The target is the type IV pilus assembly protein PilZ from Marinobacter.

Target sequence: MGKATSFQTTHARRVNMKPLAAKPNLRNQQRVDVSTDITIEKPDGCCLTCQVSNLSRSGVMLSCDQDTVKQLVPGLKTPAPGHWIEVKTRFSVPVIANQPVTVLADGNIVHMRRIARDEFQIGIQFCEFEGNGFDYVDRYVAKLLSDARNPSSEAH

Starting binder sequence: SEELREFSQEKFDLIPDIRPLVEKLGATKEQVKAFVREFAADVAKDHPNVARRLLAEGLEFVDAYFAQ

This is the structural model for those sequences.
């Protein structure tokens, strides 16, 4: 029969408040709540500024109103395998001494869900980072996860 | 509602894990479904209603992923 495949990408998540499960190989899917702006470049070259609600090493979740989501997701058709919407993203993370660095990453819109009358969530999965972008995101996510475990380390 | 926001986030957490399971690890359709079930079972520890819906939609997503 088929060989057992070891899956190390399973993750524990912190959606609301709980600490991460003790599964070290899940760090790529661990996400942190952040409130920051992101610039999204659509395939036609048009850019939008959106609000990030959370970030992980593998992607971002955006909160958008209906007018914005109509521009990102033509016809409001739920993204599906083989039919992702390619975008370019640009956002800032405070990596060193709370000084922001710019991250540039290609990604796909892979998730869209209406959660209120005029509120949609858009999930973008990162594909490729320019330069050291992944390292910056990785360090930032790791720092915020560490700060959540030890809140006193966030003085100032 | 809060359950709707939680469901939306959990589904987006699940989707990124499926792609590398298939593309990098060569997981079969049934192995990916097993992963979805395990993911939903973990969610169910804190959010059983969210987990039930996530399982149903996650399995549909896997079927679509392998049908493309």
């Amino acid at each position: 029969m088929g060989k057992a495949t070891s899956f190390q990408t399973t993750h524990a998540r912190r959606v609301n408040m709980k600490p991460l499960a003790a599964k070290p190989n899940l760090r790529n899917q661990q996400r942190v709540d952040v409130s920051t702006d992101i610039t999204i470049e659509k395939p036609d070259g048009c850019c939008l500024t959106c609000q990030v609600s959370n970030l992980s090493r593998s992607g971002v979740m955006l909160s958008c109103d209906q007018d914005t989501v109509k521009q990102l997701v033509p016809g409001l058709k739920t993204p599906a395998p083989g039919h992702w919407i390619e975008v370019k993203t640009r956002f800032s993370v405070p990596v060193i001494a709370n000084q922001p660095v710019t991250v540039l990453a290609d990604g796909n819109i892979v998730h869209m869900r209406r959660i209120a009358r005029d509120e949609f969530q858009i999930g973008i999965q990162f594909c490729e980072f320019e330069g050291n972008g992944f390292d910056y995101v990785d360090r930032y996510v790791a720092k915020l996860l560490s700060d959540a475990r030890n809140p006193s380390s966030e003085a100032h | 509602s809060e359950e709707l926001r939680e469901f939306s986030q959990e589904k987006f957490d699940l989707i990124p894990d499926i792609r590398p399971l298939v593309e990098k690890l060569g997981a079969t359709k049934e192995q990916v479904k097993a992963f979805v079930r395990e993911f939903a079972a973990d969610v169910a520890k804190d959010h059983p209603n969210v987990a039930r819906r996530l399982l149903a939609e996650g399995l549909e997503f896997v079927d679509a992923y392998f049908a493309q």

All structures and outcomes here are computed predictions, and none has been tested in the laboratory.

## Mutant 1: L4Y and R5P

In the binder's first helix, Leu4 and Arg5 both rest against target Ile115, and Arg5 forms a salt bridge with target Glu119. The mutant scores far below the starting design, which remains the reference. It has no reliable placement on the target. Proline may disrupt the helix, but its effect cannot be separated from the tyrosine's.

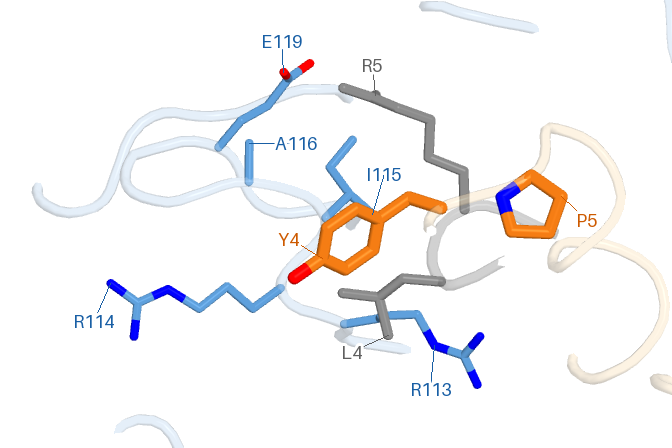
L4Y and R5P near target Ile115 and Glu119, with old side chains in gray, new ones in orange and target residues in blue. These views use one predicted model apiece and draw its polar contacts as dashes; the discussion ignores those that don't recur across predictions.

## Mutant 2: R5L and Q68F

Binder Arg5 contacts target Ile115 and Glu119, while the binder's terminal Gln68 touches target Pro81 and hydrogen-bonds to the backbone of target Gly82. This pair scores far below the reference, with an uncertain pose. Neither new side chain can make polar contacts, so either could be responsible.

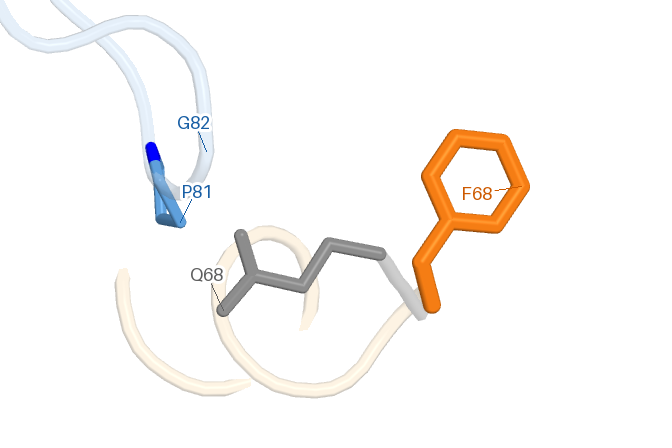
Q68F, overlaid on the reference pose, beside target Pro81 and Gly82.

## Mutant 3: R5I

Binder Arg5, the partner of target Ile115 and Glu119, now changes alone. The result scores far below the reference and cannot be placed confidently. Isoleucine gives up the salt bridge, and its β-branched shape suits helices less well, though the cause is unresolved.

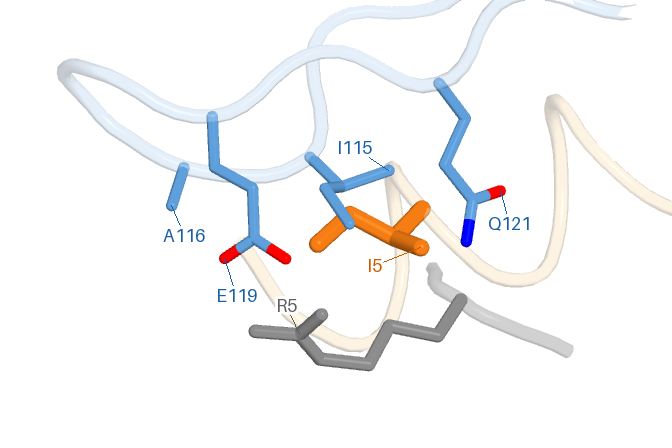
R5I on the reference pose, near target Ile115, Glu119 and Gln121.

## Mutant 4: F7V and E57Q

Both binder residues meet target Arg113: Phe7 lies against it, and Glu57 forms a salt bridge to it from the third helix. Together the mutations score far below the reference. No dependable pose emerges, perhaps because the arginine loses both packing surface and a countercharge.

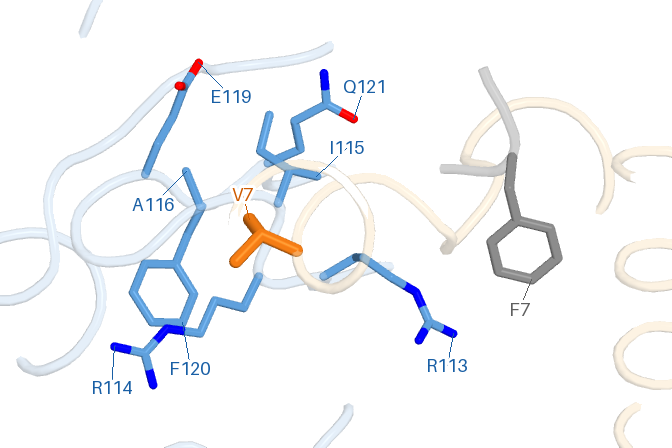
F7V on the reference pose, near target Arg113, Ile115 and Gln121.

## Mutant 5: F7L

Leucine replaces binder Phe7, which lies against target Arg113. This mutant scores far above the reference and takes its place, so F7L carries forward. Leu7 still touches the same arginine, and the binder shifts on the target. A smaller, helix-friendly hydrophobic side chain may let the first helix seat better.

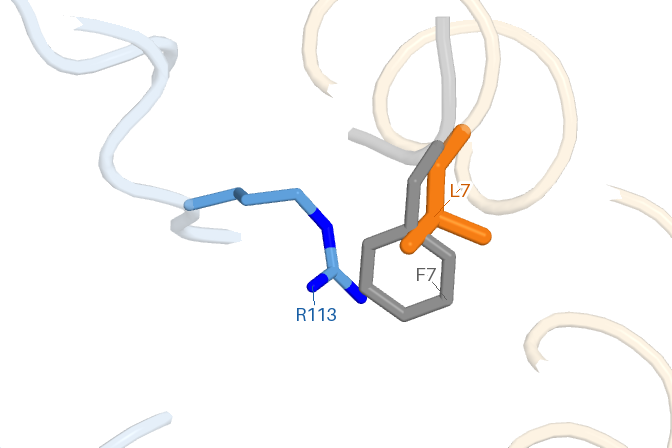
F7L beside target Arg113.

## Mutant 6: F12K

Binder Phe12, in the first helix, sits on target strand residues Val60, Met61, Val110, His111, Gly123 and Ile124, and also touches target Arg31. With lysine there, the design scores far below the reference and its placement is unclear. Burying a charge on this largely nonpolar patch is probably costly.

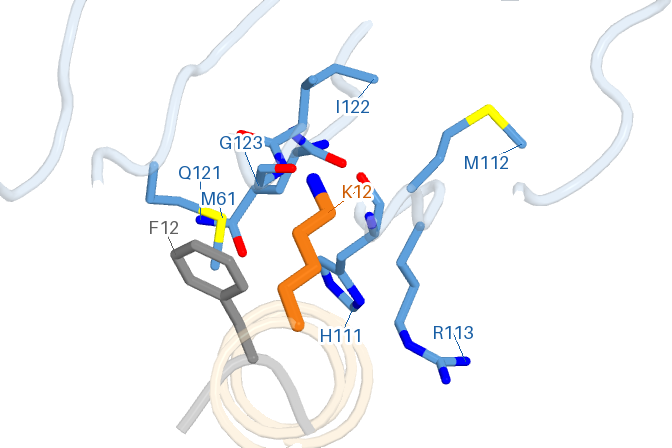
F12K on the reference pose, near target Met61, His111 and Gly123.

## Mutant 7: F12S

Serine replaces the same binder ring, which covers the patch around target Met61 and Val110. It scores far below the reference, without a trustworthy pose. Serine is uncharged, so losing the ring's broad nonpolar contact seems to be damaging in itself.

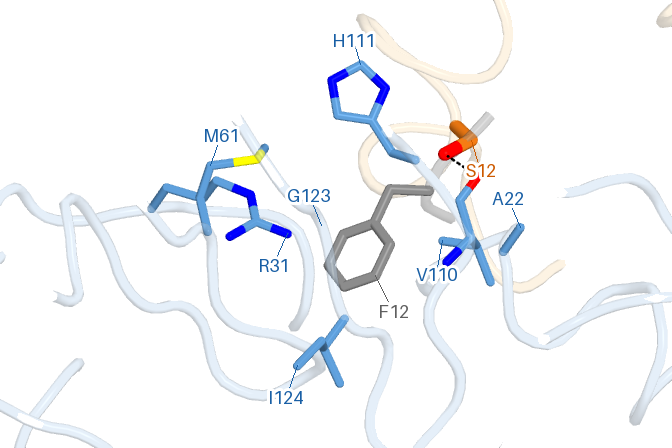
F12S with target Arg31, Met61, Val110 and His111.

## Mutant 8: E6T and F61R

Binder Glu6 has no steady target contact, whereas binder Phe61, in the third helix, leans on target Pro81 and Trp84. The double mutant scores far below the reference, and its pose is unresolved. Putting a charge against those two rings is the likelier cause, although neither mutation is tested alone.

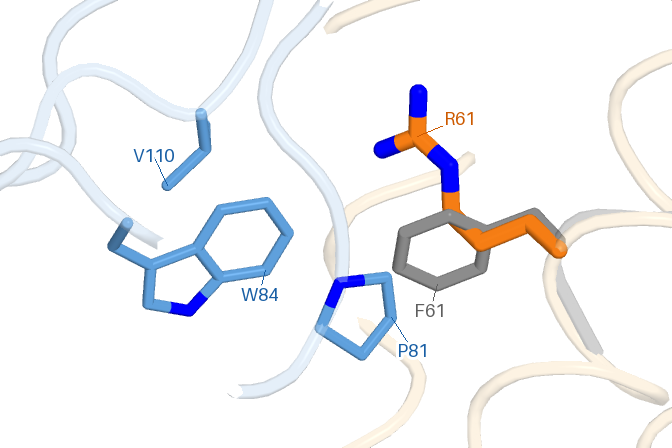
F61R on the reference pose, beside target Pro81, Trp84 and Val110.

## Mutant 9: F35D and A64Y

Phe35, in the binder's second helix, contacts target Leu20 and Lys23, and Ala64, in its third, touches target Pro81. The combination scores far below the reference, with no convincing placement. Aspartate may be a poor neighbor for leucine, or tyrosine may be too large for the alanine's space.

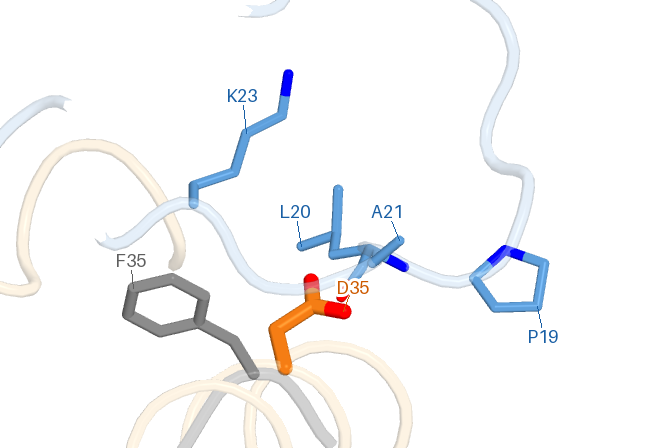
F35D on the reference pose, near target Leu20 and Lys23.

## Mutant 10: R5A and F35H

Binder Arg5 contacts target Ile115 and Glu119, and binder Phe35 rests on target Leu20 and Lys23. Scoring above the reference, this mutant replaces it, and both mutations join F7L.

The pose shifts. Binder Ala5 keeps the contact with target Ile115, binder His35 only grazes target Lys23, and binder Leu25 now meets target Leu20. Neither mutation can be credited alone. The salt bridge to target Glu119 is evidently dispensable in this background, so the earlier loss with isoleucine may reflect its shape or the different surrounding sequence.

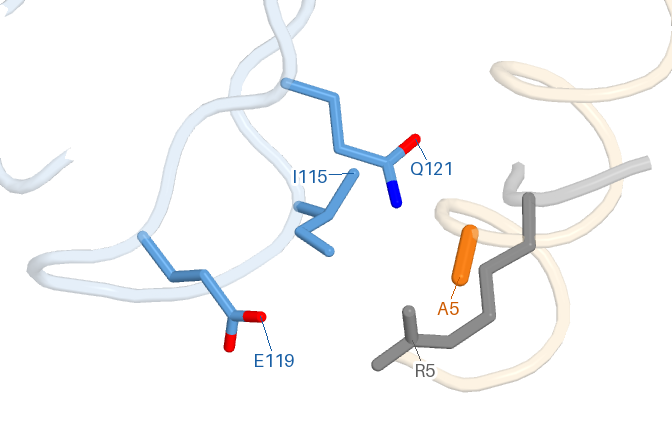
R5A near target Ile115, Glu119 and Gln121.

## Mutant 11: G26I

Gly26 lies in the loop after the binder's first helix and makes no lasting target contact. Isoleucine here scores far below the reference and leaves the pose in doubt. Contacts do not explain this, but the turn may need a backbone shape that glycine adopts easily.

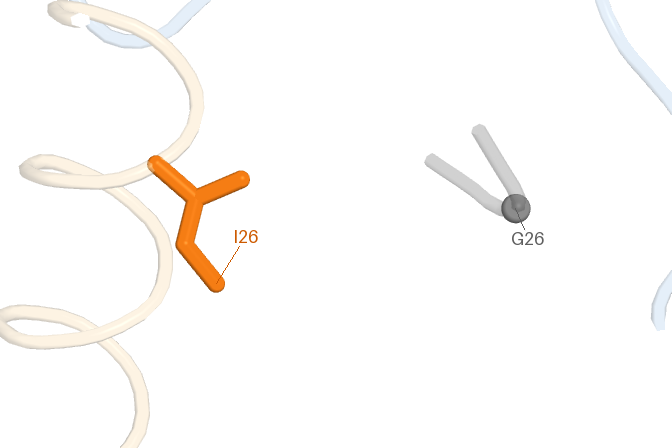
G26I on the reference pose, with no target residue close enough to draw.

## Mutant 12: F12E and L21V

Binder Phe12 covers the patch around target Val60 and Val110, while binder Leu21 only brushes target Leu20. The pair scores far below the reference and has no reliable pose. Given the single mutations at position 12, glutamate on the nonpolar patch is the main suspect.

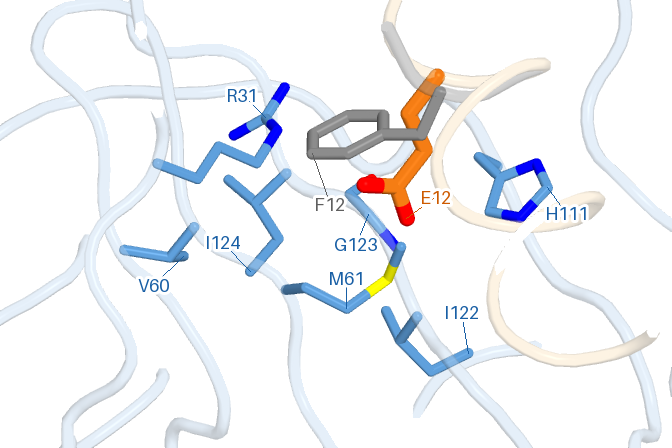
F12E on the reference pose, near target Val60, Met61, His111 and Ile124.

## Mutant 13: F12R and D42S

Binder Phe12 occupies the same patch, and Asp42, in the binder's second helix, forms a salt bridge with target Arg27. This mutant scores far below the reference, its placement uncertain. Arginine probably substitutes poorly for the ring, and the missing salt bridge may add to the loss.

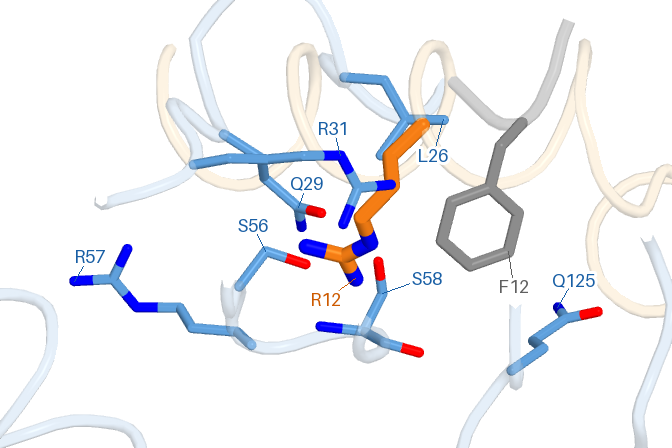
F12R on the reference pose, near target Gln29, Arg31, Ser58 and Gln125.

## Mutant 14: D13F

Asp13, in the binder's first helix, pairs with the positive charge of target Arg31. The phenylalanine version scores far below the reference and yields no dependable pose. The site appears to want an acidic partner, even though it adjoins the nonpolar patch.

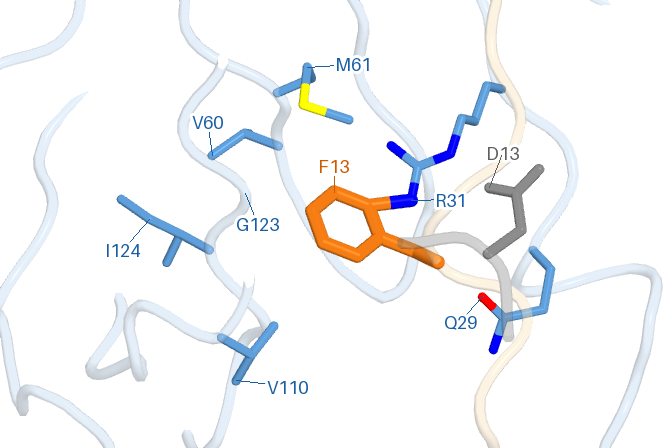
D13F with target Gln29, Arg31 and Met61.

## Mutant 15: T28W

Thr28 sits in the loop before the binder's second helix, without a steady target contact. Tryptophan scores far below the reference, and the binder cannot be placed with confidence. No lost contact accounts for this. Threonine may help cap the start of the helix.

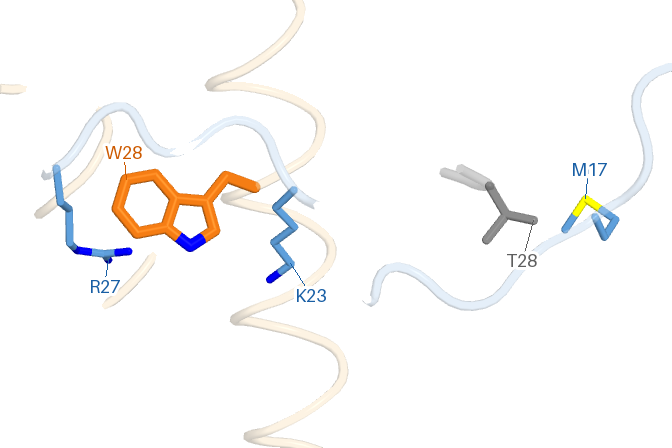
T28W on the reference pose, near target Met17, Lys23 and Arg27.

## Mutant 16: P16R

Pro16, within the binder's first helix, makes only glancing contact with target Gln125. The mutant scores above the reference and succeeds it, so P16R carries forward.

Binder Arg16 hydrogen-bonds to target Gln29, Ser56 and Ser58 and lies against target Ser58 and Gln125, though it also approaches the like charge of target Arg31. Binder Arg19 gains contact with target Gln125 and a hydrogen bond to the backbone of target Phe126, while binder Leu25 leaves target Leu20. The gain may come from the polar contacts, from removing a proline from the helix, or both.

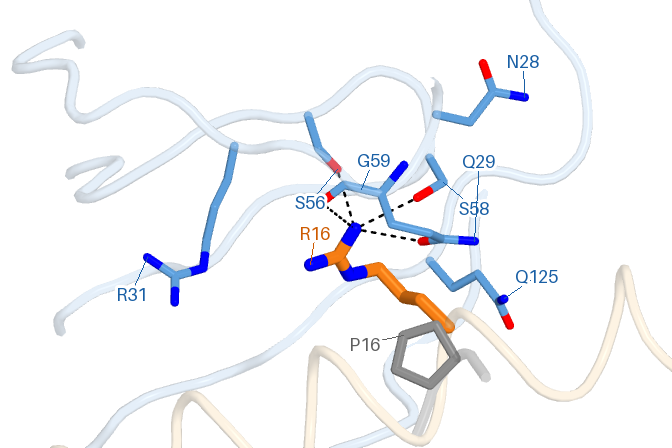
P16R among target Gln29, Arg31, Ser56, Ser58 and Gln125.

## Mutant 17: F12I

Binder Phe12 still spans target Val60, Met61, Val110, His111, Gly123 and Ile124. Its isoleucine replacement scores far below the reference, with no clear pose. Hydrophobicity alone seems insufficient, and the ring's size and flat shape probably matter.

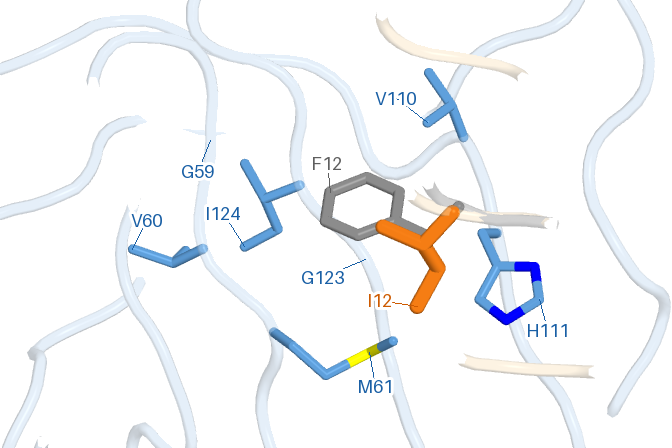
F12I on the reference pose, near target Val60, Met61, Val110 and Gly123.

## Mutant 18: L4F

Binder Leu4 rests against target Ile115. Phenylalanine scores about level with the reference, which keeps leucine. The ring touches the same target residue, suggesting that either hydrophobic side chain serves here.

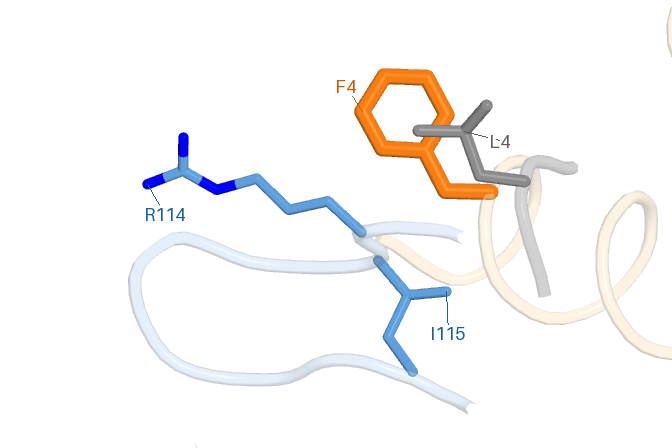
L4F beside target Arg114 and Ile115.

## Mutant 19: R16N

Binder Arg16 hydrogen-bonds to target Gln29, Ser56 and Ser58 and touches target Gln125. With asparagine, the design scores about the same as the reference, and arginine stays. Binder Asn16 lies against target Ser58, and both it and binder Arg19 hydrogen-bond to target Gln125. Arginine's particular contacts therefore look replaceable, and its earlier gain may owe more to exchanging proline for a polar residue.

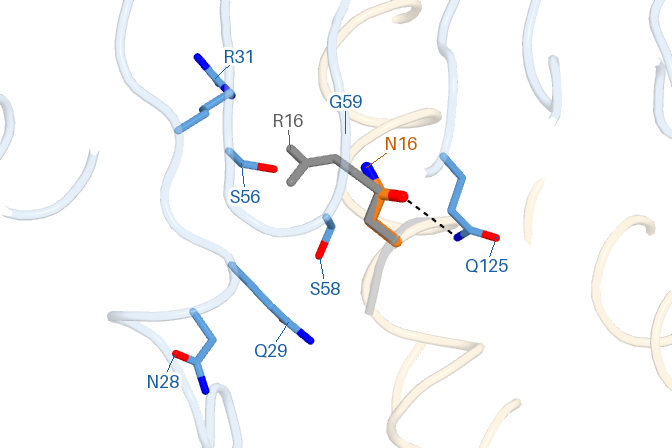
R16N among target Gln29, Ser56, Ser58 and Gln125.

## The best design and what the predictions favor

The best design is mutant 16, which carries R5A, F7L, P16R and F35H. It scores far above the starting design, and its interface is predicted with confidence.

Final binder sequence: SEELAELSQEKFDLIRDIRPLVEKLGATKEQVKAHVREFAADVAKDHPNVARRLLAEGLEFVDAYFAQ

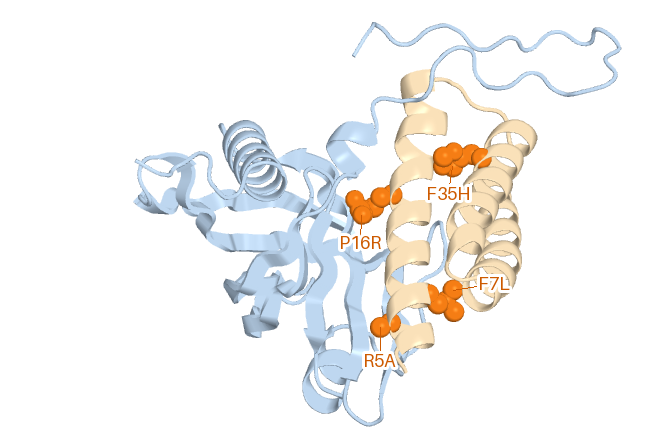
The final complex, with the target in pale blue, the binder in pale orange and side chains that differ from the start as orange spheres.

The predictions favor a binder whose first helix lays Phe12 on the target's strand surface of Val60, Met61, Val110, His111, Gly123 and Ile124, with an acidic residue at binder position 13 facing target Arg31. Against target Arg113, they prefer leucine to phenylalanine at binder position 7. Binder position 16 does well with arginine or asparagine near target Ser58 and Gln125. Binder position 4 accepts leucine or phenylalanine against target Ile115, and position 5 can be alanine, at least alongside histidine at 35.

The binder's third helix supplies Glu57 to target Arg113 and sets Phe61, Ala64 and Tyr65 around target Pro81, with the terminal Gln68 alongside. Keeping an acid at 57, an aromatic at 61 and a small residue at 64 is the cautious reading, since they change only in double mutants. Binder Ser8 hydrogen-bonds to target His111 and Gln121, and binder Gln9 to target Asn54, but neither position is varied.

The predictions disfavor charged, small or β-branched replacements for binder Phe12, phenylalanine in place of binder Asp13, and isoleucine at binder position 5 in the starting background. They also disfavor bulky replacements for binder Gly26 and Thr28, loop residues that matter despite having no steady contact with the target.